The starting design was a nanobody (VHH) set against the strands and neighboring loops of a UPF0033 domain-containing protein from Planctomycetota.

Target sequence: MSEKIKEIDLTGLKCPMPIVQLAKLMKQLDAGDEFTAFADDPAFCLDVEAWCNKTGHELLELQNDEKRLIAVIKKKEQ

Starting nanobody: DVQLQASGGGSVQAGGSLRLSCVASQNLSARAIAGWYRQVPGSQRERVALITSRGIHYAGSVEGRFTISRDNAKNSIYLQMNNLKPEDSAVYYCRAIWRRSYWGQGTQVTVSS

This is the structural model for those sequences.
């Protein structure tokens, strides 16, 4: 059996495409599932925080390492 | 590159305890995300516990029974598992995230009724 994605690579994408891809991924996930996103568009920091607040998904981590942005997100329980 | 070595698995009766250890081959940033995941054959790998800069996060099924910790001086991540249940039987994988993910090779935990 293949393992479902626990990571999504959003590097190279610019606003709004990183958030669009996260929304598509949510359709594949179950409530409470966690994943890690990697991005490099500076807008992603603000966009992902706003998106999680709007959707109710939990942002467990948001780091900016000068080469990459890293978000760990848990799909809301509902 | 960084390699993670998981250990501490084994067989135990229900109600028992085990402590898993995971040692990184190199010094990881103190800001690295650290976690434990588990997988039963035929199922998806699921998060058990995760340490992030925003806190410590547990799967609901293990909260109150499992405790994740880390010792940055020893490049180690630990999982203390108390009050084990047959449902906890799985291969447990440690994970560290710093610019990319690093995964341990897994350690088997088997809990008998």
């Amino acid at each position: 059996m293949s393992e479902k994605i626990k990571e999504i690579d959003l590097t190279g994408l610019k606003c709004p495409m990183p958030i669009v891809q996260l929304a598509k991924l949510m359709k594949q996930l179950d409530a409470g599932d966690e994943f890690t996103a990697f991005a490099d568009d500076p807008a992603f920091c603000l966009d992902v925080e706003a998106w999680c607040n709007k959707t109710g998904h939990e942002l467990l981590e948001l780091q900016n390492d000068e080469k990459r942005l890293i978000a760990v997100i848990k799909k809301k329980e509902q | 590159d960084v390699q993670l070595q998981a250990s501490g698995g084994g067989s135990v009766q229900a109600g028992g305890s085990l402590r898993l250890s995971c040692v990184a081959s190199q010094n990881l940033s103190a800001r690295a995300i650290a976690g434990w995941y588990r997988q039963v054959p035929g199922s998806q790998r699921e998060r058990v516990a995760l340490i992030t800069s925003r806190g410590i996060h547990y799967a609901g099924s293990v909260e109150g029974r499992f405790t994740i910790s880390r010792d940055n001086a020893k490049n180690s991540i630990y999982l203390q598992m108390n009050n084990l249940k047959p449902e906890d039987s799985a291969v447990y994988y440690c994970r560290a995230i710093w610019r990319r993910s690093y995964w341990g090779q897994g350690t088997q935990v088997t809990v008998s009724s």

Residues are numbered sequentially along each chain, not by an antibody scheme. CDR1 and CDR2 lay along the target strand from Leu59 to Gln63, while framework residues met the target's Lys4, Lys6 and Glu34. CDR3 reached from the target's acidic Glu7 and Glu34, across hydrophobic Phe38 and Ile70, to Asp65. All structures here, and every gain, loss or neutral result, were computed rather than measured.

The first step, Leu50Phe in CDR2, was strongly disfavored by the calculation. Leucine had only grazed the target's Glu34, Leu60 and Val72, yet with phenylalanine the nanobody could not be placed reliably. There may have been too little room for a rigid ring.

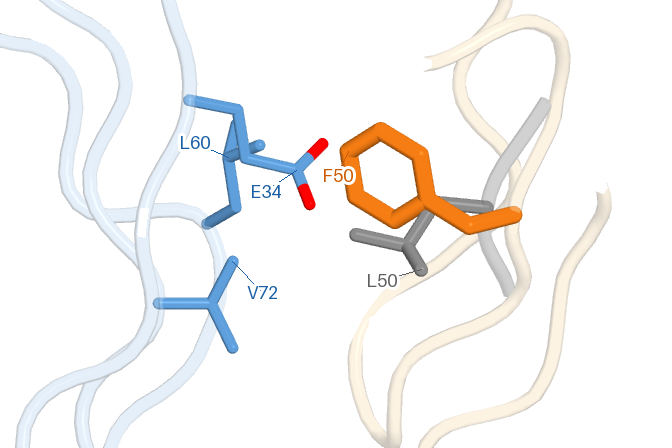
Leu50Phe overlaid on the earlier pose near target Glu34, Leu60 and Val72, with the old side chain gray, the new one orange and target residues blue. Dashes in these pictures mark polar contacts in a single prediction; the text follows the consensus of the predictions, so the two can differ.

Ser53Asp and Arg95Val together had a large negative predicted effect. In CDR2, Ser53 had hydrogen-bonded to target Glu61; in CDR3, Arg95 had formed salt bridges with target Glu7 and Glu34 and a hydrogen bond to Thr36. No dependable complex emerged. Placing an acid beside a glutamate and removing a well-paired positive charge could each have been responsible.

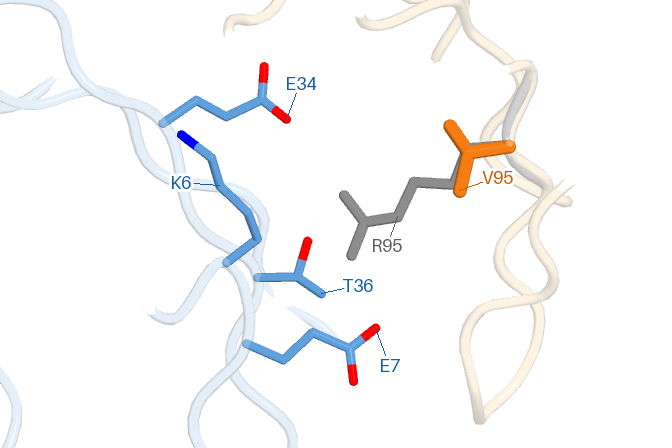
Arg95Val overlaid on the earlier pose, with target Lys6, Glu7, Glu34 and Thr36.

Arg31Lys in CDR1 left the modelled interface essentially unchanged and was not kept. The hydrogen bond to target Gln63 came from the backbone, so lysine could make it equally well. Elsewhere, binder Arg99 stopped resting against target Asp65, at no evident cost.

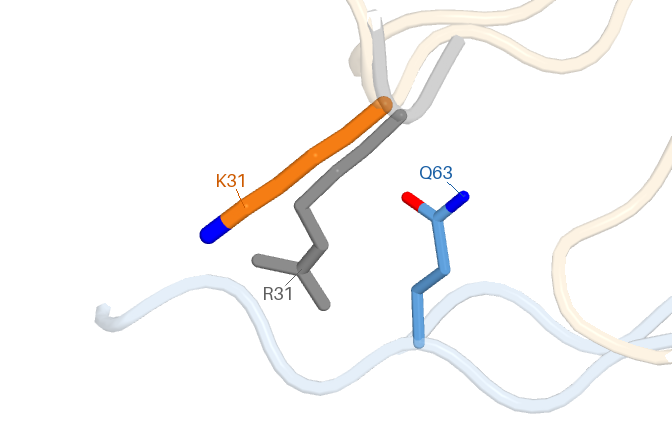
Arg31Lys beside target Gln63.

The calculation disfavored Arg95Lys. Lysine preserved the charge but gave no trustworthy pose. Arginine's broad guanidinium group donates hydrogen bonds in several directions, and probably linked target Glu7, Glu34 and Thr36 in a way that a single amine could not.

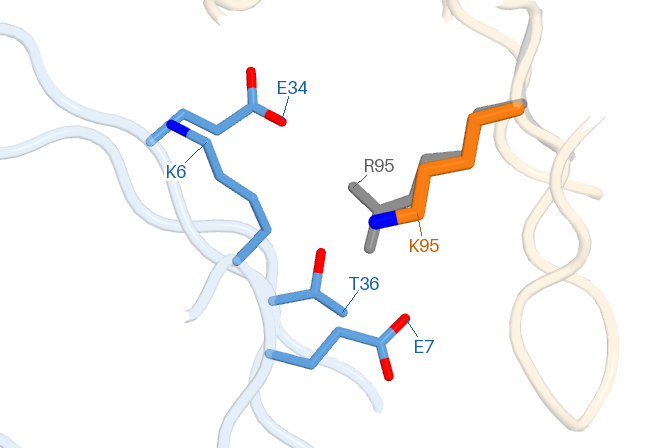
Arg95Lys superimposed on the earlier pose, with target Lys6, Glu7, Glu34 and Thr36.

For Arg100Glu in CDR3, the predicted effect was neutral, and the starting design remained the current lead. Either side chain merely brushed target Phe38. Binder Arg99 no longer sat near the like charge of target Lys67, but this brought no net gain.

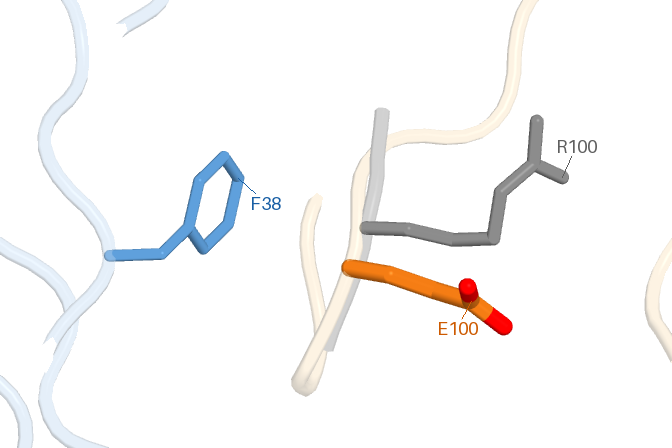
Arg100Glu beside target Phe38.

With Ser101Phe, also in CDR3, the modelled interface deteriorated sharply. Serine had hydrogen-bonded to target Glu7, and the variant found no convincing position. A bulky ring with no hydroxyl was presumably a poor neighbor for that carboxylate.

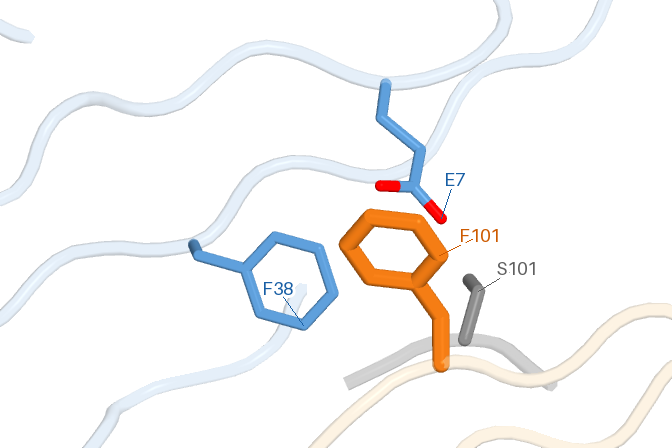
Ser101Phe overlaid on the earlier pose, with target Glu7 and Phe38.

Arg99Gly in CDR3 was favored by the calculation and became the current lead. Arginine had made a salt bridge with target Asp65 but had also lain close to the positive Lys67. Glycine bonded to Asp65 through its backbone instead. Binder Trp98 now settled against that aspartate, and binder Arg31 gained hydrogen bonds to target Gln63 and the backbone of Asn64. Removing the side chain apparently let the loops fit more closely, which can be worth more than an exposed salt bridge.

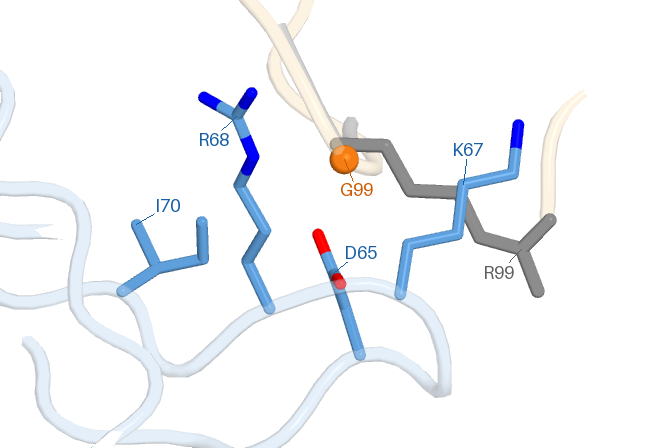
Arg99Gly with target Asp65, Lys67, Arg68 and Ile70.

Next door, Trp98Phe had a negative predicted effect. Tryptophan had lain against target Asp65 and Glu66, whereas the smaller ring scarcely reached Asp65, and binder Arg31 lost a hydrogen bond to target Gln63. The breadth of the indole seemed important for covering this loop.

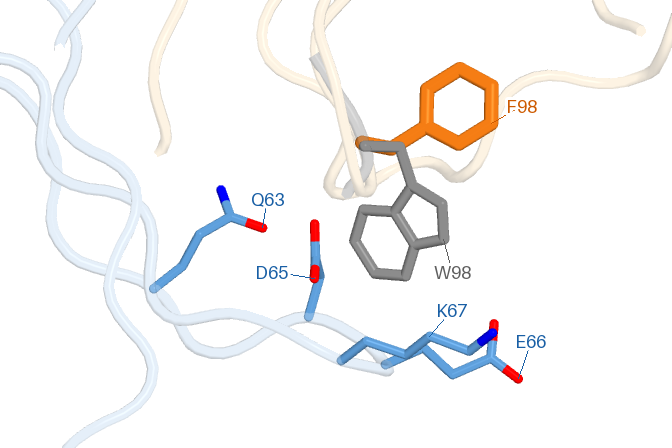
Trp98Phe with target Gln63, Asp65, Glu66 and Lys67.

Arg100Glu, repeated with Gly99 in place, was disfavored by the calculation. The faint contact with target Phe38 disappeared, as did a hydrogen bond from binder Arg31 to target Gln63. A previously neutral mutation had become costly, perhaps because the refitted loop was more sensitive to added negative charge.

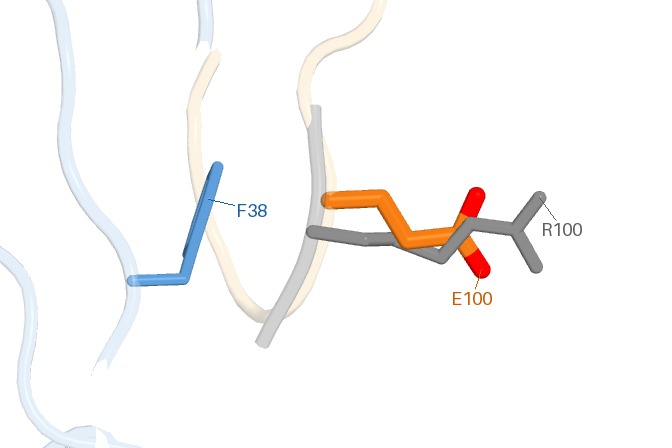
Arg100Glu near target Phe38.

The modelled interface deteriorated greatly with Arg54Leu in CDR2. Arginine had formed a salt bridge with Glu49 on a target helix, bonded to the backbone of target Leu59, and leaned on Leu59 and Leu60. Leucine could offer neither polar interaction, which may explain why no reliable pose was found.

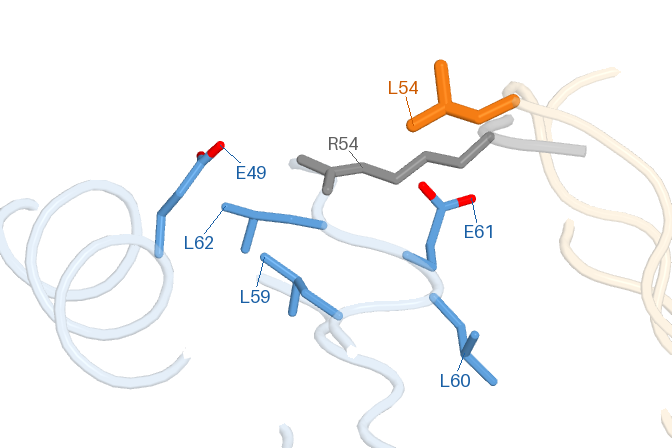
Arg54Leu superimposed on the earlier pose, with target Glu49 and Leu59 through Leu62.

Ala34Val and Ser53Thr jointly improved the modelled interface, and both were carried forward. Threonine retained serine's hydrogen bonds to target Glu61 and added packing against it, plausibly through its extra methyl group, although binder Arg54 drew away from target Leu60. Position 34 in CDR1 had no lasting target contact before or after. It might still have helped from within the fold, so the credit could not be assigned.

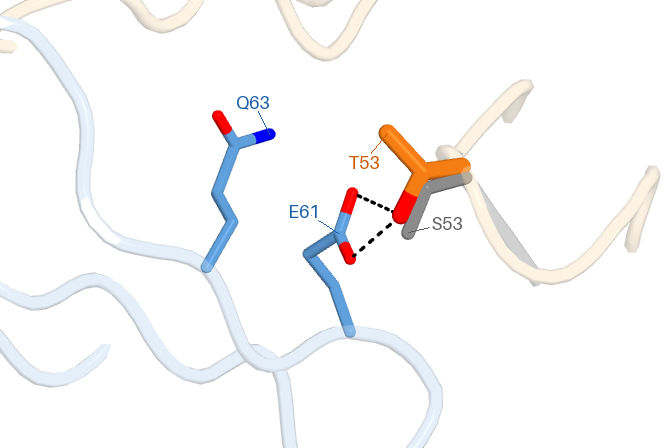
Ser53Thr with target Glu61 and Gln63.

When Trp98Phe was tried on this new lead, the predicted effect was again negative. Packing against target Asp65 and Glu66 dwindled to a glancing contact with Asp65, reinforcing the case for the larger ring.

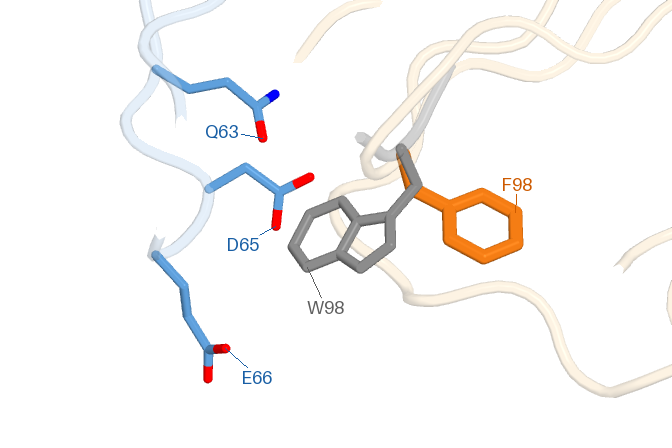
Trp98Phe near target Gln63, Asp65 and Glu66.

Arg95Lys was also revisited, and the calculation strongly disfavored it. In the current lead, arginine had paired with target Glu7 and hydrogen-bonded to Thr36. Lysine once more left the placement uncertain, suggesting that geometry mattered as well as charge.

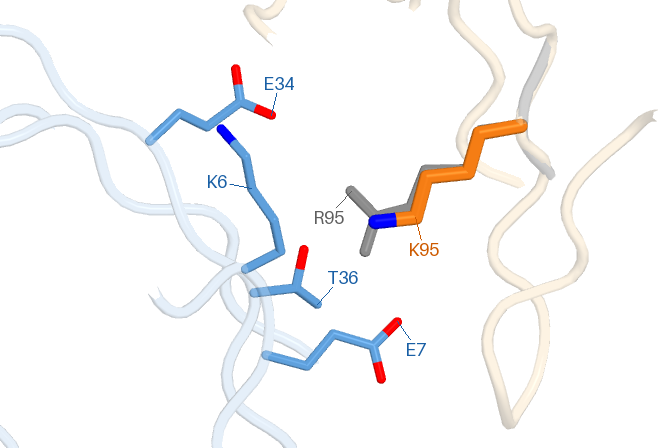
Arg95Lys overlaid on the earlier pose, among target Lys6, Glu7, Glu34 and Thr36.

A step combining His57Met with Trp98His made the modelled interface much worse. His57 in CDR2 had rested on target Leu60, and Trp98 on target Asp65 and Glu66; the variant had no credible pose. Shrinking the ring at 98 had been costly before, but the methionine's share remained unknown.

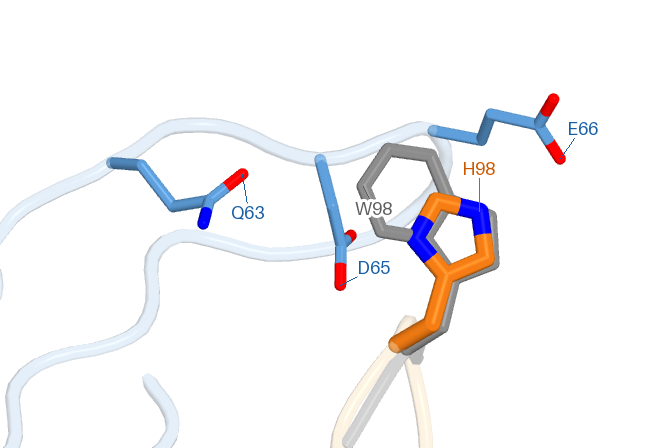
Trp98His superimposed on the earlier pose, with target Gln63, Asp65 and Glu66.

The reversion Gly99Arg had a negative predicted effect. Arginine regained its salt bridge with target Asp65 and made a backbone hydrogen bond to target Arg68, but gave up glycine's backbone bond to Asp65. That aspartate appeared better served by the main chain than by a long charged side chain.

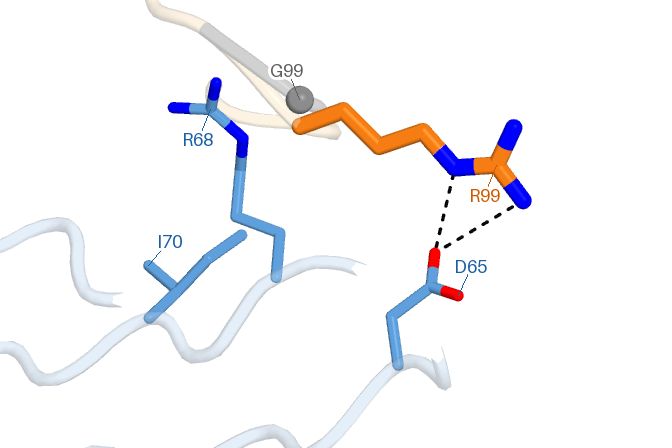
Gly99Arg with target Asp65, Arg68 and Ile70.

Arg31Ile paired with Leu50Phe was heavily disfavored by the calculation. Arg31 had bonded through its backbone to target Gln63, and Leu50 had skimmed the target's strands; now the complex could not be modelled with confidence. Since Leu50Phe alone had been very damaging earlier, this step said little about isoleucine.

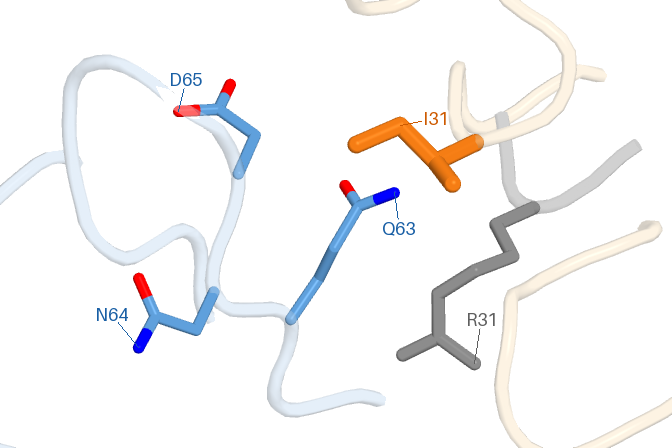
Arg31Ile with target Gln63, Asn64 and Asp65.

With Ile33Pro in CDR1, the modelled interface improved greatly, and the variant became the current lead. Proline sat against target Glu61 just as isoleucine had, and the gains lay elsewhere. Binder Gln44 packed against target Lys6, binder Arg54 returned to target Leu60, and binder His57 hydrogen-bonded to that leucine's backbone. Proline restricts the main chain and may have held CDR1 in a shape that seated the whole face better.

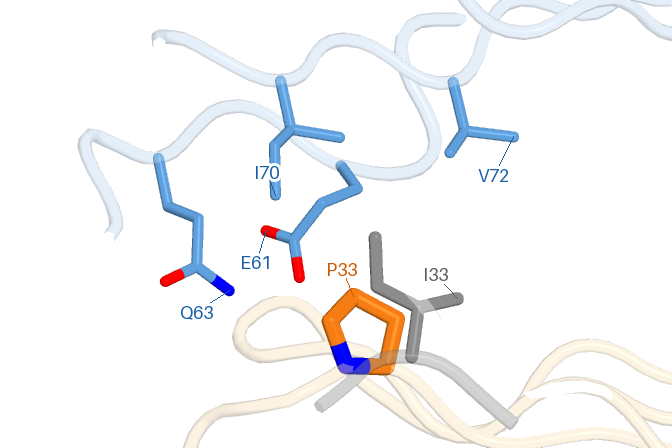
Ile33Pro with target Glu61, Gln63, Ile70 and Val72.

Ser101Thr made no appreciable predicted difference and was not adopted. Threonine kept the hydrogen bond to target Glu7. Taken with the phenylalanine result, this suggested that a small hydroxyl side chain suited the position.

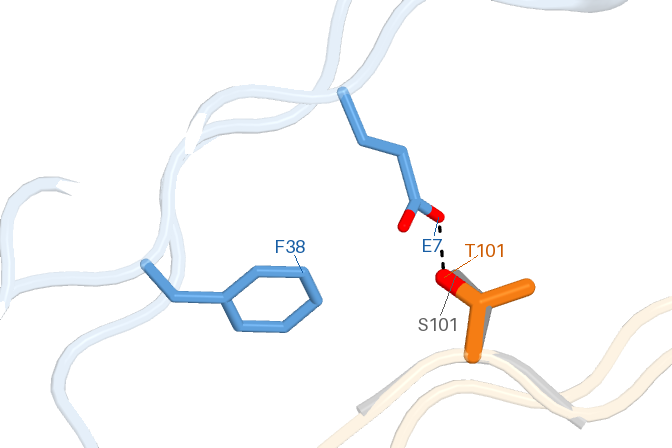
Ser101Thr beside target Glu7 and Phe38.

The calculation disfavored Gly99Tyr. Glycine had made backbone hydrogen bonds to target Asp65 and Arg68, and tyrosine kept only the latter. Binder Trp98 came off target Asp65 and Glu66, and binder Gln44 off target Lys6. New packing of binder Tyr37 and Trp103 against target Ile5 did not compensate. As with arginine, a large side chain seemed to spoil the fit between the loops.

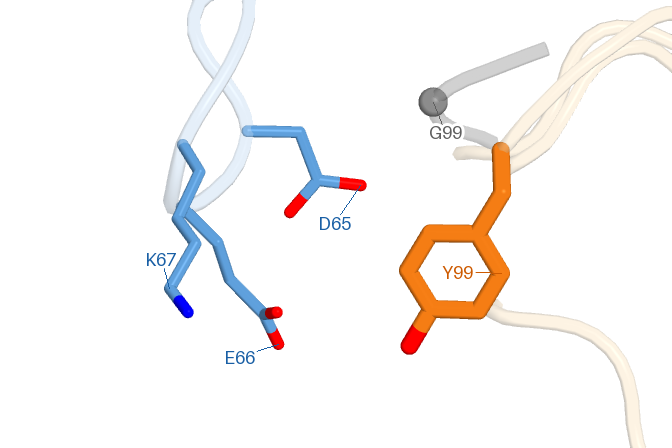
Gly99Tyr with target Asp65, Glu66 and Lys67.

The best design overall carried Ile33Pro, Ala34Val, Ser53Thr and Arg99Gly. The calculation favored it strongly over the start, and its interface was predicted with confidence.

Final nanobody: DVQLQASGGGSVQAGGSLRLSCVASQNLSARAPVGWYRQVPGSQRERVALITTRGIHYAGSVEGRFTISRDNAKNSIYLQMNNLKPEDSAVYYCRAIWGRSYWGQGTQVTVSS

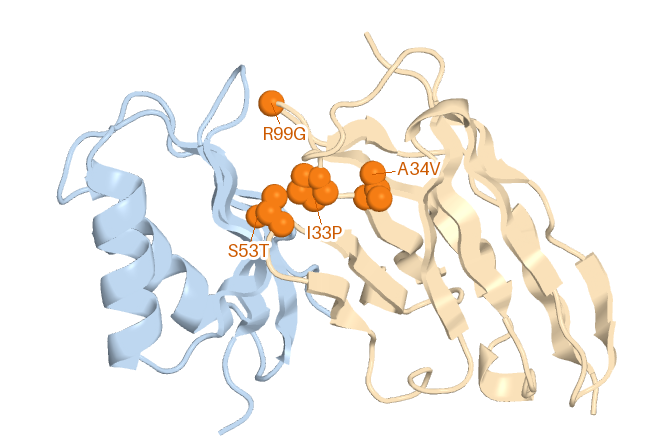
The whole final complex, with the target pale blue, the binder pale orange and side chains that differ from the start as orange spheres.

Against this target, the predictions favored a binder with arginine at 95, facing target Glu7, Glu34 and Thr36, and at 54, facing target Glu49. They favored small hydroxyl side chains opposite glutamates: threonine at 53, tested only alongside Val34, and serine or threonine at 101. Along the target's Leu60 and Glu61, the preferred binder had proline at 33 and kept Thr52 and His57. Its Ile97, never varied, covered target Phe38 and Ile70, while a broad tryptophan at 98 and glycine at 99 fitted the target's Asp65 loop. The predictions argued against bulky residues at binder positions 50, 99 and 101, a smaller ring at 98, glutamate at 100 once Gly99 was present, leucine at 54, and even the conservative lysine at 95.